# Designing an antibody Fv against an archaeal HTH domain-containing protein

The target is an HTH domain-containing protein from a Candidatus Aenigmatarchaeota archaeon.

Target sequence: MKNNFRERILELLKSRPDGLTILDISIQLRANRNTITKYIYELSGAGVINQRRIGVAKLCSLSKYARRDK

Starting Fv, numbered sequentially along each chain: VH: EVKLQESGPSLVKPSQTLSLTCSVTGDSFSAKAWSWIRQFPGNRLEYMGFVLTKTFINYNPSLKSRISITRDTSKNQYYLDLNSVTTEDTAVYYCANHRLQYWGQGTTVTVSS VL: DIELTQSPATLSVTPGNSVSISCRASQSLLDDDGKIRLFWYQQKSHESPRLLIKYASTLESGIPSRFSGSGSGTDFTLSINSVETEDLAVYFCQQGLILPATFGGGTKLEIK

The two are predicted to dock like this:
Amino acid sequence: MKNNFRERILELLKSRPDGLTILDISIQLRANRNTITKYIYELSGAGVINQRRIGVAKLCSLSKYARRDK
Amino acid sequence: EVKLQESGPSLVKPSQTLSLTCSVTGDSFSAKAWSWIRQFPGNRLEYMGFVLTKTFINYNPSLKSRISITRDTSKNQYYLDLNSVTTEDTAVYYCANHRLQYWGQGTTVTVSS
Amino acid sequence: DIELTQSPATLSVTPGNSVSISCRASQSLLDDDGKIRLFWYQQKSHESPRLLIKYASTLESGIPSRFSGSGSGTDFTLSINSVETEDLAVYFCQQGLILPATFGGGTKLEIK
């Protein structure tokens, strides 16, 4: 079942190494933006997601440390 | 305040599996990633891996064939299993959060006949 | 793996004097978010490591201001101004840019 947003966010970001905004993530997961924001802040605090600015956008992506390509 | 505490046997025989438990208090266990690190005689530190979810786990490639890190959210615990140990696995084993800010006190594991 | 080379291996110092410990990385530790993933730890005898400096230069909460970190790219320094007897410890640098995290070999600070 699915209210495991942490796993869904991580899987989505794994497929998008270039990153997504919180709005993009909420749209793709069909979830409330505040809910996604909460999880993004938790995962960022845990060090598994980085947020970076590219122009005017703030993109969320897996940290290199959390996403070890083999 | 986050507190981590390692537990498990202090003596393991060669070829057996080393199994340790870390108990976490004072934090949102389920929302965080949790790590194992070991320190050999002579001070060398080696990062072993971390667990975030049942399916989001990463290991040091040097240990990948022997290591398993798992978690039990209902107990606020996560675990280390290291298979086929040798005397070279004798070390102090630490649990820590993913960012390595908060460390347990460490538990010494000796691998000896 | 990213190699971290610390120097010197041992320092001996009289209380009140200042010391510097060097850490050199085999590649840049600058991450995509602009943060430098280099950390410094203090480990006293029979204790676990204690985080001192994060992101190369940011002092961790609760750490005395006589500790400071500097550097960029691949060359980093931990400085202890006016060393105190309680600073007797081994000091480690650590990179958190690429898994596995790796640590320097340590620098033992001895107090005369």

All structures and binding effects described here come from calculation rather than experiment.

1. The first swap is light-chain D32->N, at an aspartate that grazes target R52 and K64. It is computed to be about neutral, so the starting design remains the incumbent. The asparagine rests against target R52, while heavy-chain F50 gains contact with target V48 and light-chain I98 with target K64. The added packing may offset the loss of a negative charge near basic side chains.

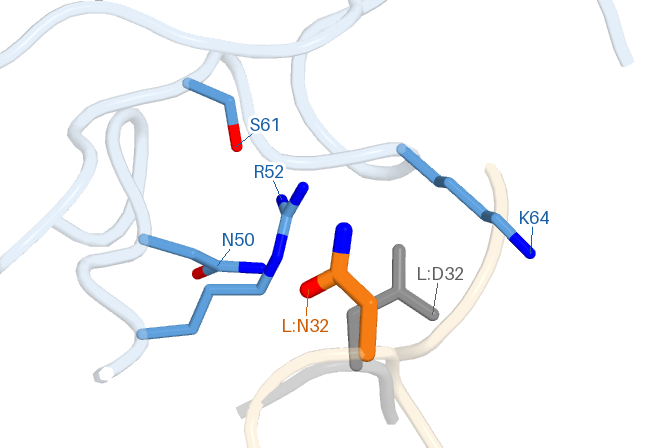
Light-chain D32->N beside target R52 and K64, with the old side chain gray, the new one orange and target residues blue. Dashes in these pictures mark polar contacts in a single prediction; some don't hold up in repeat predictions, and the text doesn't count them.

2. Heavy-chain L52->A shortens a CDR-H2 side chain that lies against target L10 and V48. The calculation favors the swap, and it is kept. Alanine only brushes target V48, but neighboring heavy-chain T53 now reaches target R6. Removing bulk may let the loop settle more comfortably against this helix.

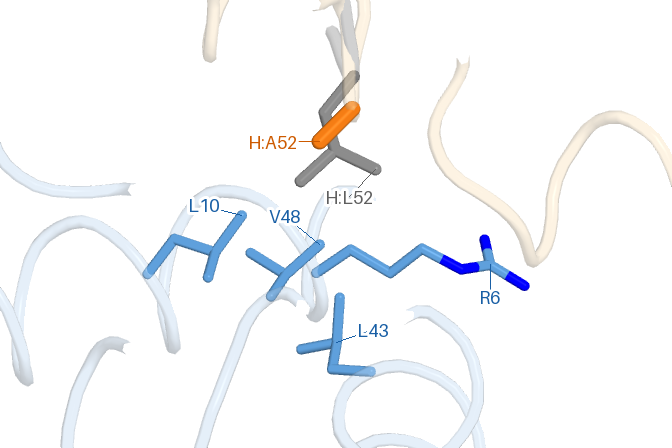
Heavy-chain L52->A among target R6, L10 and V48.

3. This step combines heavy-chain F56->L/Y59->E/R99->Y with light-chain L99->W. In the heavy chain, F56 touches target L10, L62 and A66, Y59 has no steady partner, and R99 meets target A46 and hydrogen-bonds to the target backbone at S44 and G45. Light-chain L99 touches target Y65. The set is strongly disfavored by the calculation and is dropped. No reliable complex emerges, so the cause cannot be traced to any one swap.

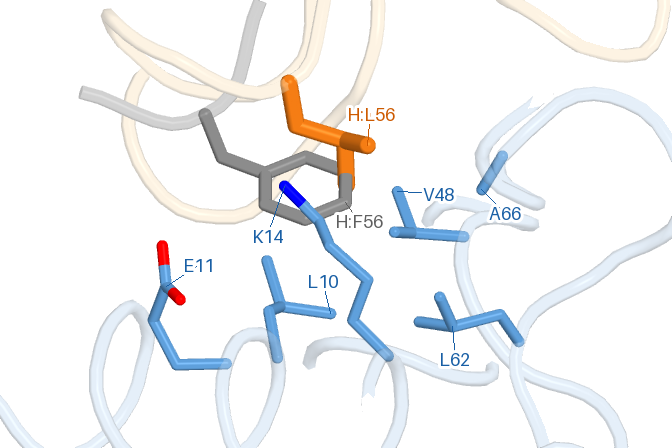
Heavy-chain F56->L with target L10, V48, L62 and A66.

4. Heavy-chain T53->R/R99->S accompanies light-chain L99->H. Heavy-chain T53 contacts target R6 and E7, heavy-chain R99 bonds to the target backbone at S44 and G45, and light-chain L99 leans on target Y65. The combination is computed to be very unfavorable, and the incumbent stands. The variant's placement is uncertain, though an arginine near target R6 could be repelled.

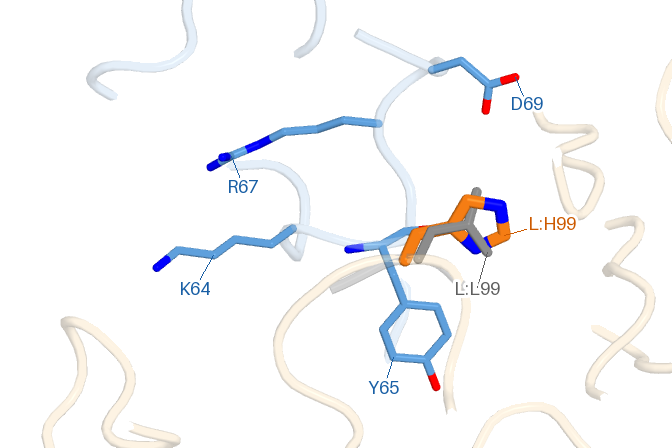
Light-chain L99->H, laid onto the earlier design's pose, near target K64, Y65 and R67.

5. Light-chain D32->N returns, now with heavy-chain A52 present and the aspartate forming a salt bridge to target K64. Here the swap is computed to be favorable and joins the incumbent. Asparagine again lies against target R52, while heavy-chain T53 loses contact with target R6. These contacts do not explain the gain, but the contrast with step 1 suggests that the swap's value depends on the rest of the binder.

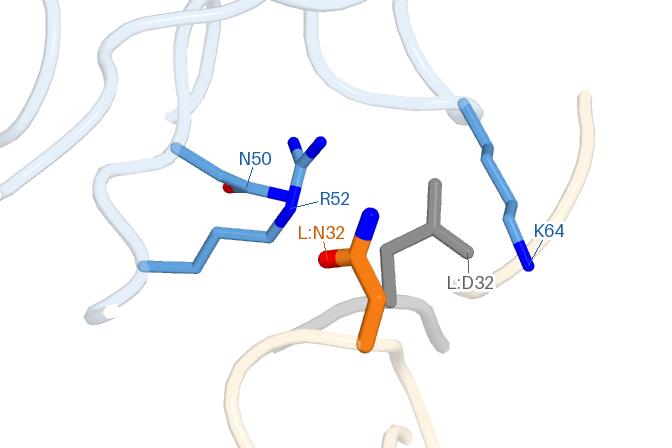
Light-chain D32->N with target N50, R52 and K64.

6. Heavy-chain S30->Y/N58->E is paired with light-chain D33->H. The backbone of heavy-chain S30 hydrogen-bonds to target R6, heavy-chain N58 skims target A66 and R67, and light-chain D33 skims target N50, Q51 and R52. The calculation heavily disfavors the set, which is discarded. Without a dependable structure, the reason remains open.

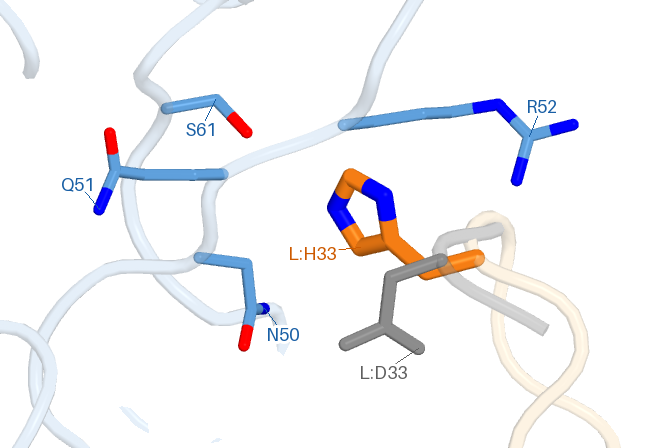
Light-chain D33->H beside target N50, Q51 and R52.

7. Light-chain D31->E lengthens a CDR-L1 acid that hydrogen-bonds to target N50. Computed to be unfavorable, the swap is set aside. Glutamate retains the bond and presses against target N50 and K64, and heavy-chain Y47 gains a hydrogen bond to target Y65. The added contacts do not account for the decline.

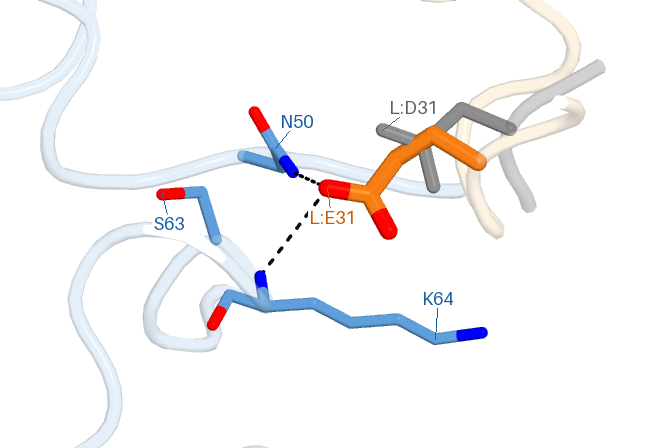
Light-chain D31->E near target N50, S63 and K64.

8. Light-chain L99->F places a ring in CDR-L3 where leucine touches target Y65 and R67. The calculation disfavors it, leaving the incumbent unchanged. Phenylalanine keeps target Y65 but loses R67. Heavy-chain K32 also loses target A46, although heavy-chain Y47 gains a hydrogen bond to target Y65. In this background, the ring may shift the fit of both chains.

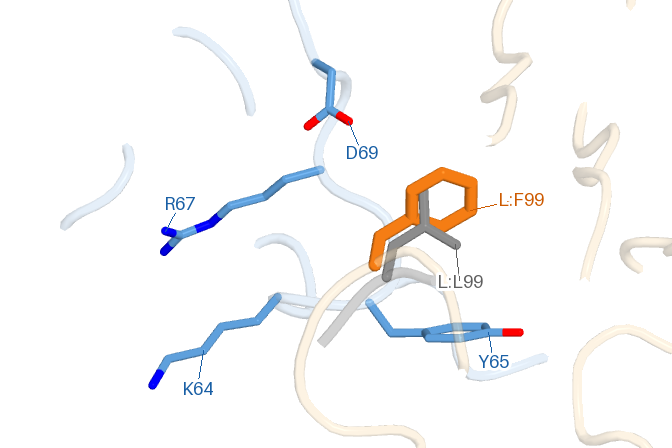
Light-chain L99->F with target K64, Y65 and R67.

9. Heavy-chain K54->R/H98->V comes with light-chain D31->H. Heavy-chain K54 grazes target E7, heavy-chain H98 sits against target G47 and Y65, and light-chain D31 hydrogen-bonds to target N50. The step is computed to be highly unfavorable and is not adopted. No trustworthy arrangement is found. Losing the heavy-chain histidine beside target Y65 may matter, but its effect is not isolated.

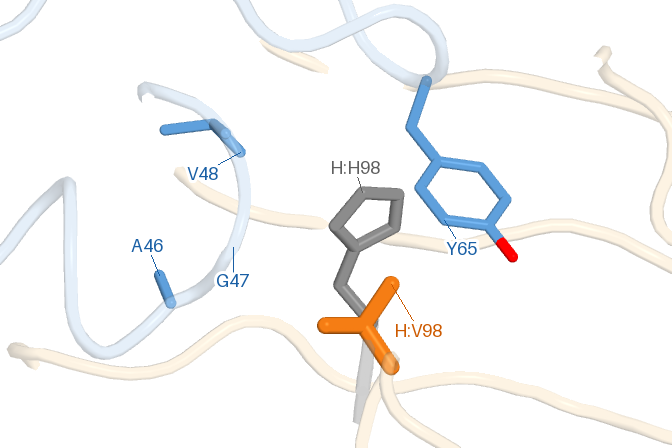
Heavy-chain H98->V among target G47, V48 and Y65.

10. Light-chain N32->Y replaces the asparagine resting on target R52. This swap is sharply disfavored by the calculation, so asparagine stays. The variant cannot be placed with confidence. Since aspartate and asparagine are both accommodated, tyrosine is probably too large for the site.

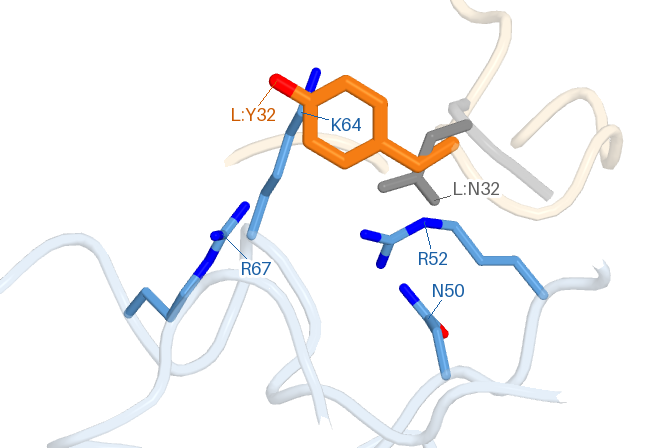
Light-chain N32->Y near target N50, R52 and K64.

11. Heavy-chain T53->G/F56->N joins light-chain G96->K/L97->R. Heavy-chain T53 touches target E7, and heavy-chain F56 covers target L10, L62 and A66. Light-chain G96 brushes target Y65, while light-chain L97 contacts target K64 and shares a backbone hydrogen bond with target Y65. The calculation strongly disfavors the group, and the incumbent holds. No clear binding mode results. As in step 3, losing the ring over a hydrophobic patch is a plausible but unproven cause.

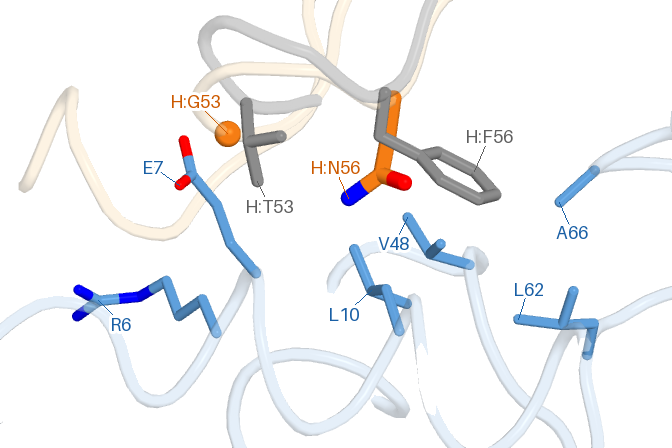
Heavy-chain T53->G/F56->N, laid onto the earlier design's pose, with target E7, L10, L62 and A66.

12. Heavy-chain K32->G/T53->A is combined with light-chain D31->E/L99->F. The old heavy-chain residues touch target A46 and E7, respectively. Light-chain D31 bonds to target N50, and light-chain L99 meets target Y65 and R67. Together the swaps are computed to be favorable, and all are carried forward. The backbones of heavy-chain A31, G32 and A52 now hydrogen-bond to target R6. Heavy-chain A53 contacts target R6 and E7, and heavy-chain A52 settles onto target V48. Light-chain E31 bonds to target N50 and the target K64 backbone, while light-chain F99 lies on target Y65. Each light-chain swap is disfavored alone, so the benefit seems to depend on the combination, perhaps because smaller heavy-chain side chains let backbone carbonyls approach the target arginine.

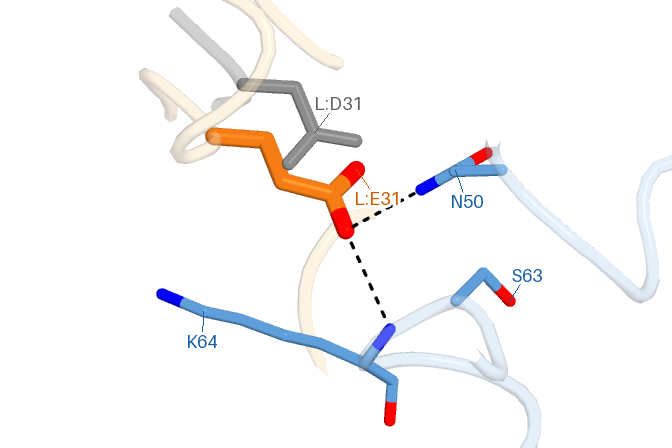
Light-chain D31->E beside target N50, S63 and K64.

13. The swaps are heavy-chain A53->L/N58->Q/H98->T/R99->V. Of these, A53 touches target R6 and E7; N58 grazes target Y65, A66 and R68; and H98 meets target G47, V48 and Y65. Heavy-chain R99 lies along target A46 and G47 and bonds to the target backbone at S44 and G45. Computed to be far less favorable, the set is dropped. No reliable structure is obtained, but leucine might crowd target R6, and the histidine is again lost, as in step 9.

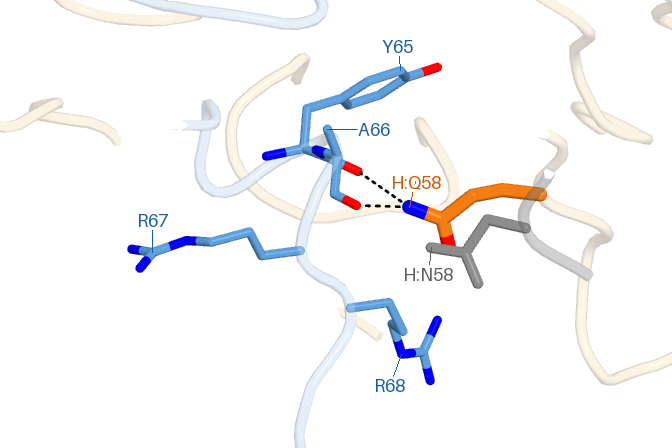
Heavy-chain N58->Q near target Y65, A66, R67 and R68.

14. Heavy-chain F50->L/R99->V accompanies light-chain I98->L. Heavy-chain F50 contacts target Y65 and A66, heavy-chain R99 engages target S44 through G47, and light-chain I98 only skims target Y65. The calculation favors this set, which becomes the incumbent. Heavy-chain L50 retains target A66, heavy-chain V99 makes only glancing contacts, and light-chain L98 rests on target K64. Heavy-chain F56 extends to target K14 and V48, and the heavy-chain T55 backbone bonds to target K14. Meanwhile, heavy-chain Y47 leaves target Y65, and heavy-chain A53 leaves target R6 and E7. A reseated CDR-H2 may outweigh the arginine's lost hydrogen bonds, though no single swap can be credited.

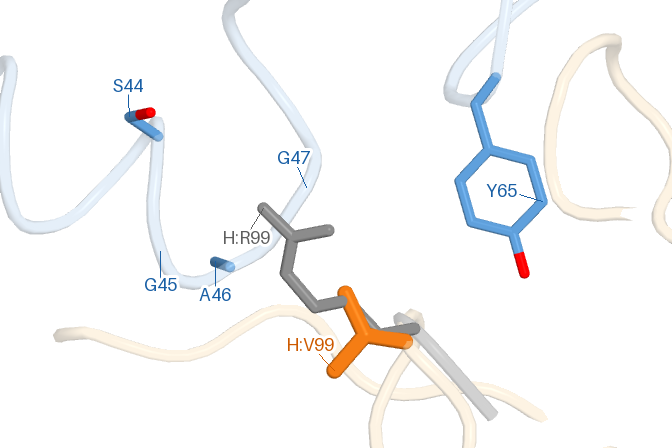
Heavy-chain R99->V with target S44, G45, A46, G47 and Y65.

15. Light-chain L98->I restores the original residue where leucine contacts target K64. The reversal is computed to be very unfavorable, and leucine is retained. The complex can no longer be modelled confidently. Isoleucine is tolerated in earlier incumbents, so its branching near the backbone may conflict specifically with the fit produced alongside heavy-chain L50 and V99.

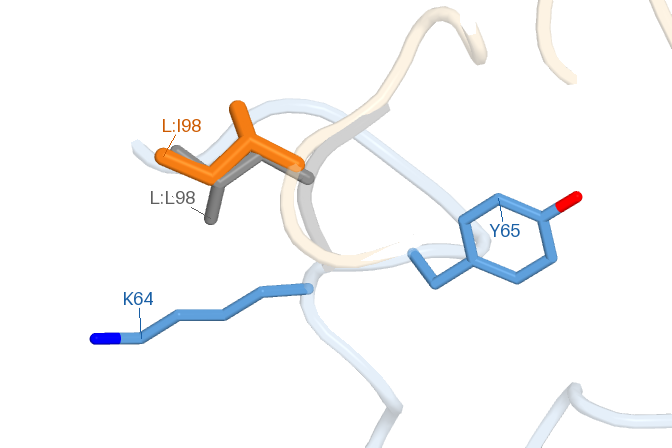
Light-chain L98->I, laid onto the earlier design's pose, beside target K64 and Y65.

The best design is the incumbent from step 14, computed to be far more favorable than the start. It carries heavy-chain K32->G/F50->L/L52->A/T53->A/R99->V and light-chain D31->E/D32->N/I98->L/L99->F.

Final Fv: VH: EVKLQESGPSLVKPSQTLSLTCSVTGDSFSAGAWSWIRQFPGNRLEYMGLVAAKTFINYNPSLKSRISITRDTSKNQYYLDLNSVTTEDTAVYYCANHVLQYWGQGTTVTVSS VL: DIELTQSPATLSVTPGNSVSISCRASQSLLENDGKIRLFWYQQKSHESPRLLIKYASTLESGIPSRFSGSGSGTDFTLSINSVETEDLAVYFCQQGLLFPATFGGGTKLEIK

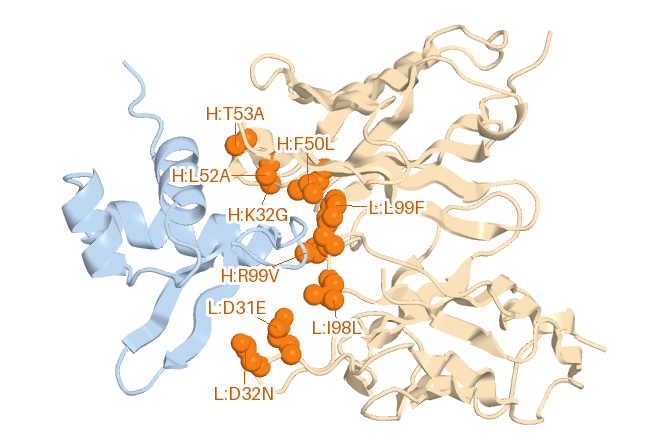
The final complex, with the target pale blue, the binder pale orange and side chains that differ from the start as orange spheres.

Against this target, the predictions favor small residues around target R6, which hydrogen-bonds to the backbones of heavy-chain S30, A31, G32 and A52. Of these, only alanine at 52 is supported by a single swap. The favored designs keep aromatic heavy-chain F56, which finally covers target L10, K14, V48, L62 and A66, while polar heavy-chain T55 bonds to target E7 and E11. The target loop from K64 to R68 is held by heavy-chain L50, N58 and H98, by hydrophobic light-chain L98, F99 and A101, and by a salt bridge from light-chain D1.

The predictions also favor compact asparagine over tyrosine at light-chain 32 and, in the final background, leucine over isoleucine at light-chain 98. They argue against introducing light-chain E31 or F99 alone. Replacing heavy-chain F56, N58 or H98 calls for caution, since every such variant is strongly disfavored, although each also carries other swaps.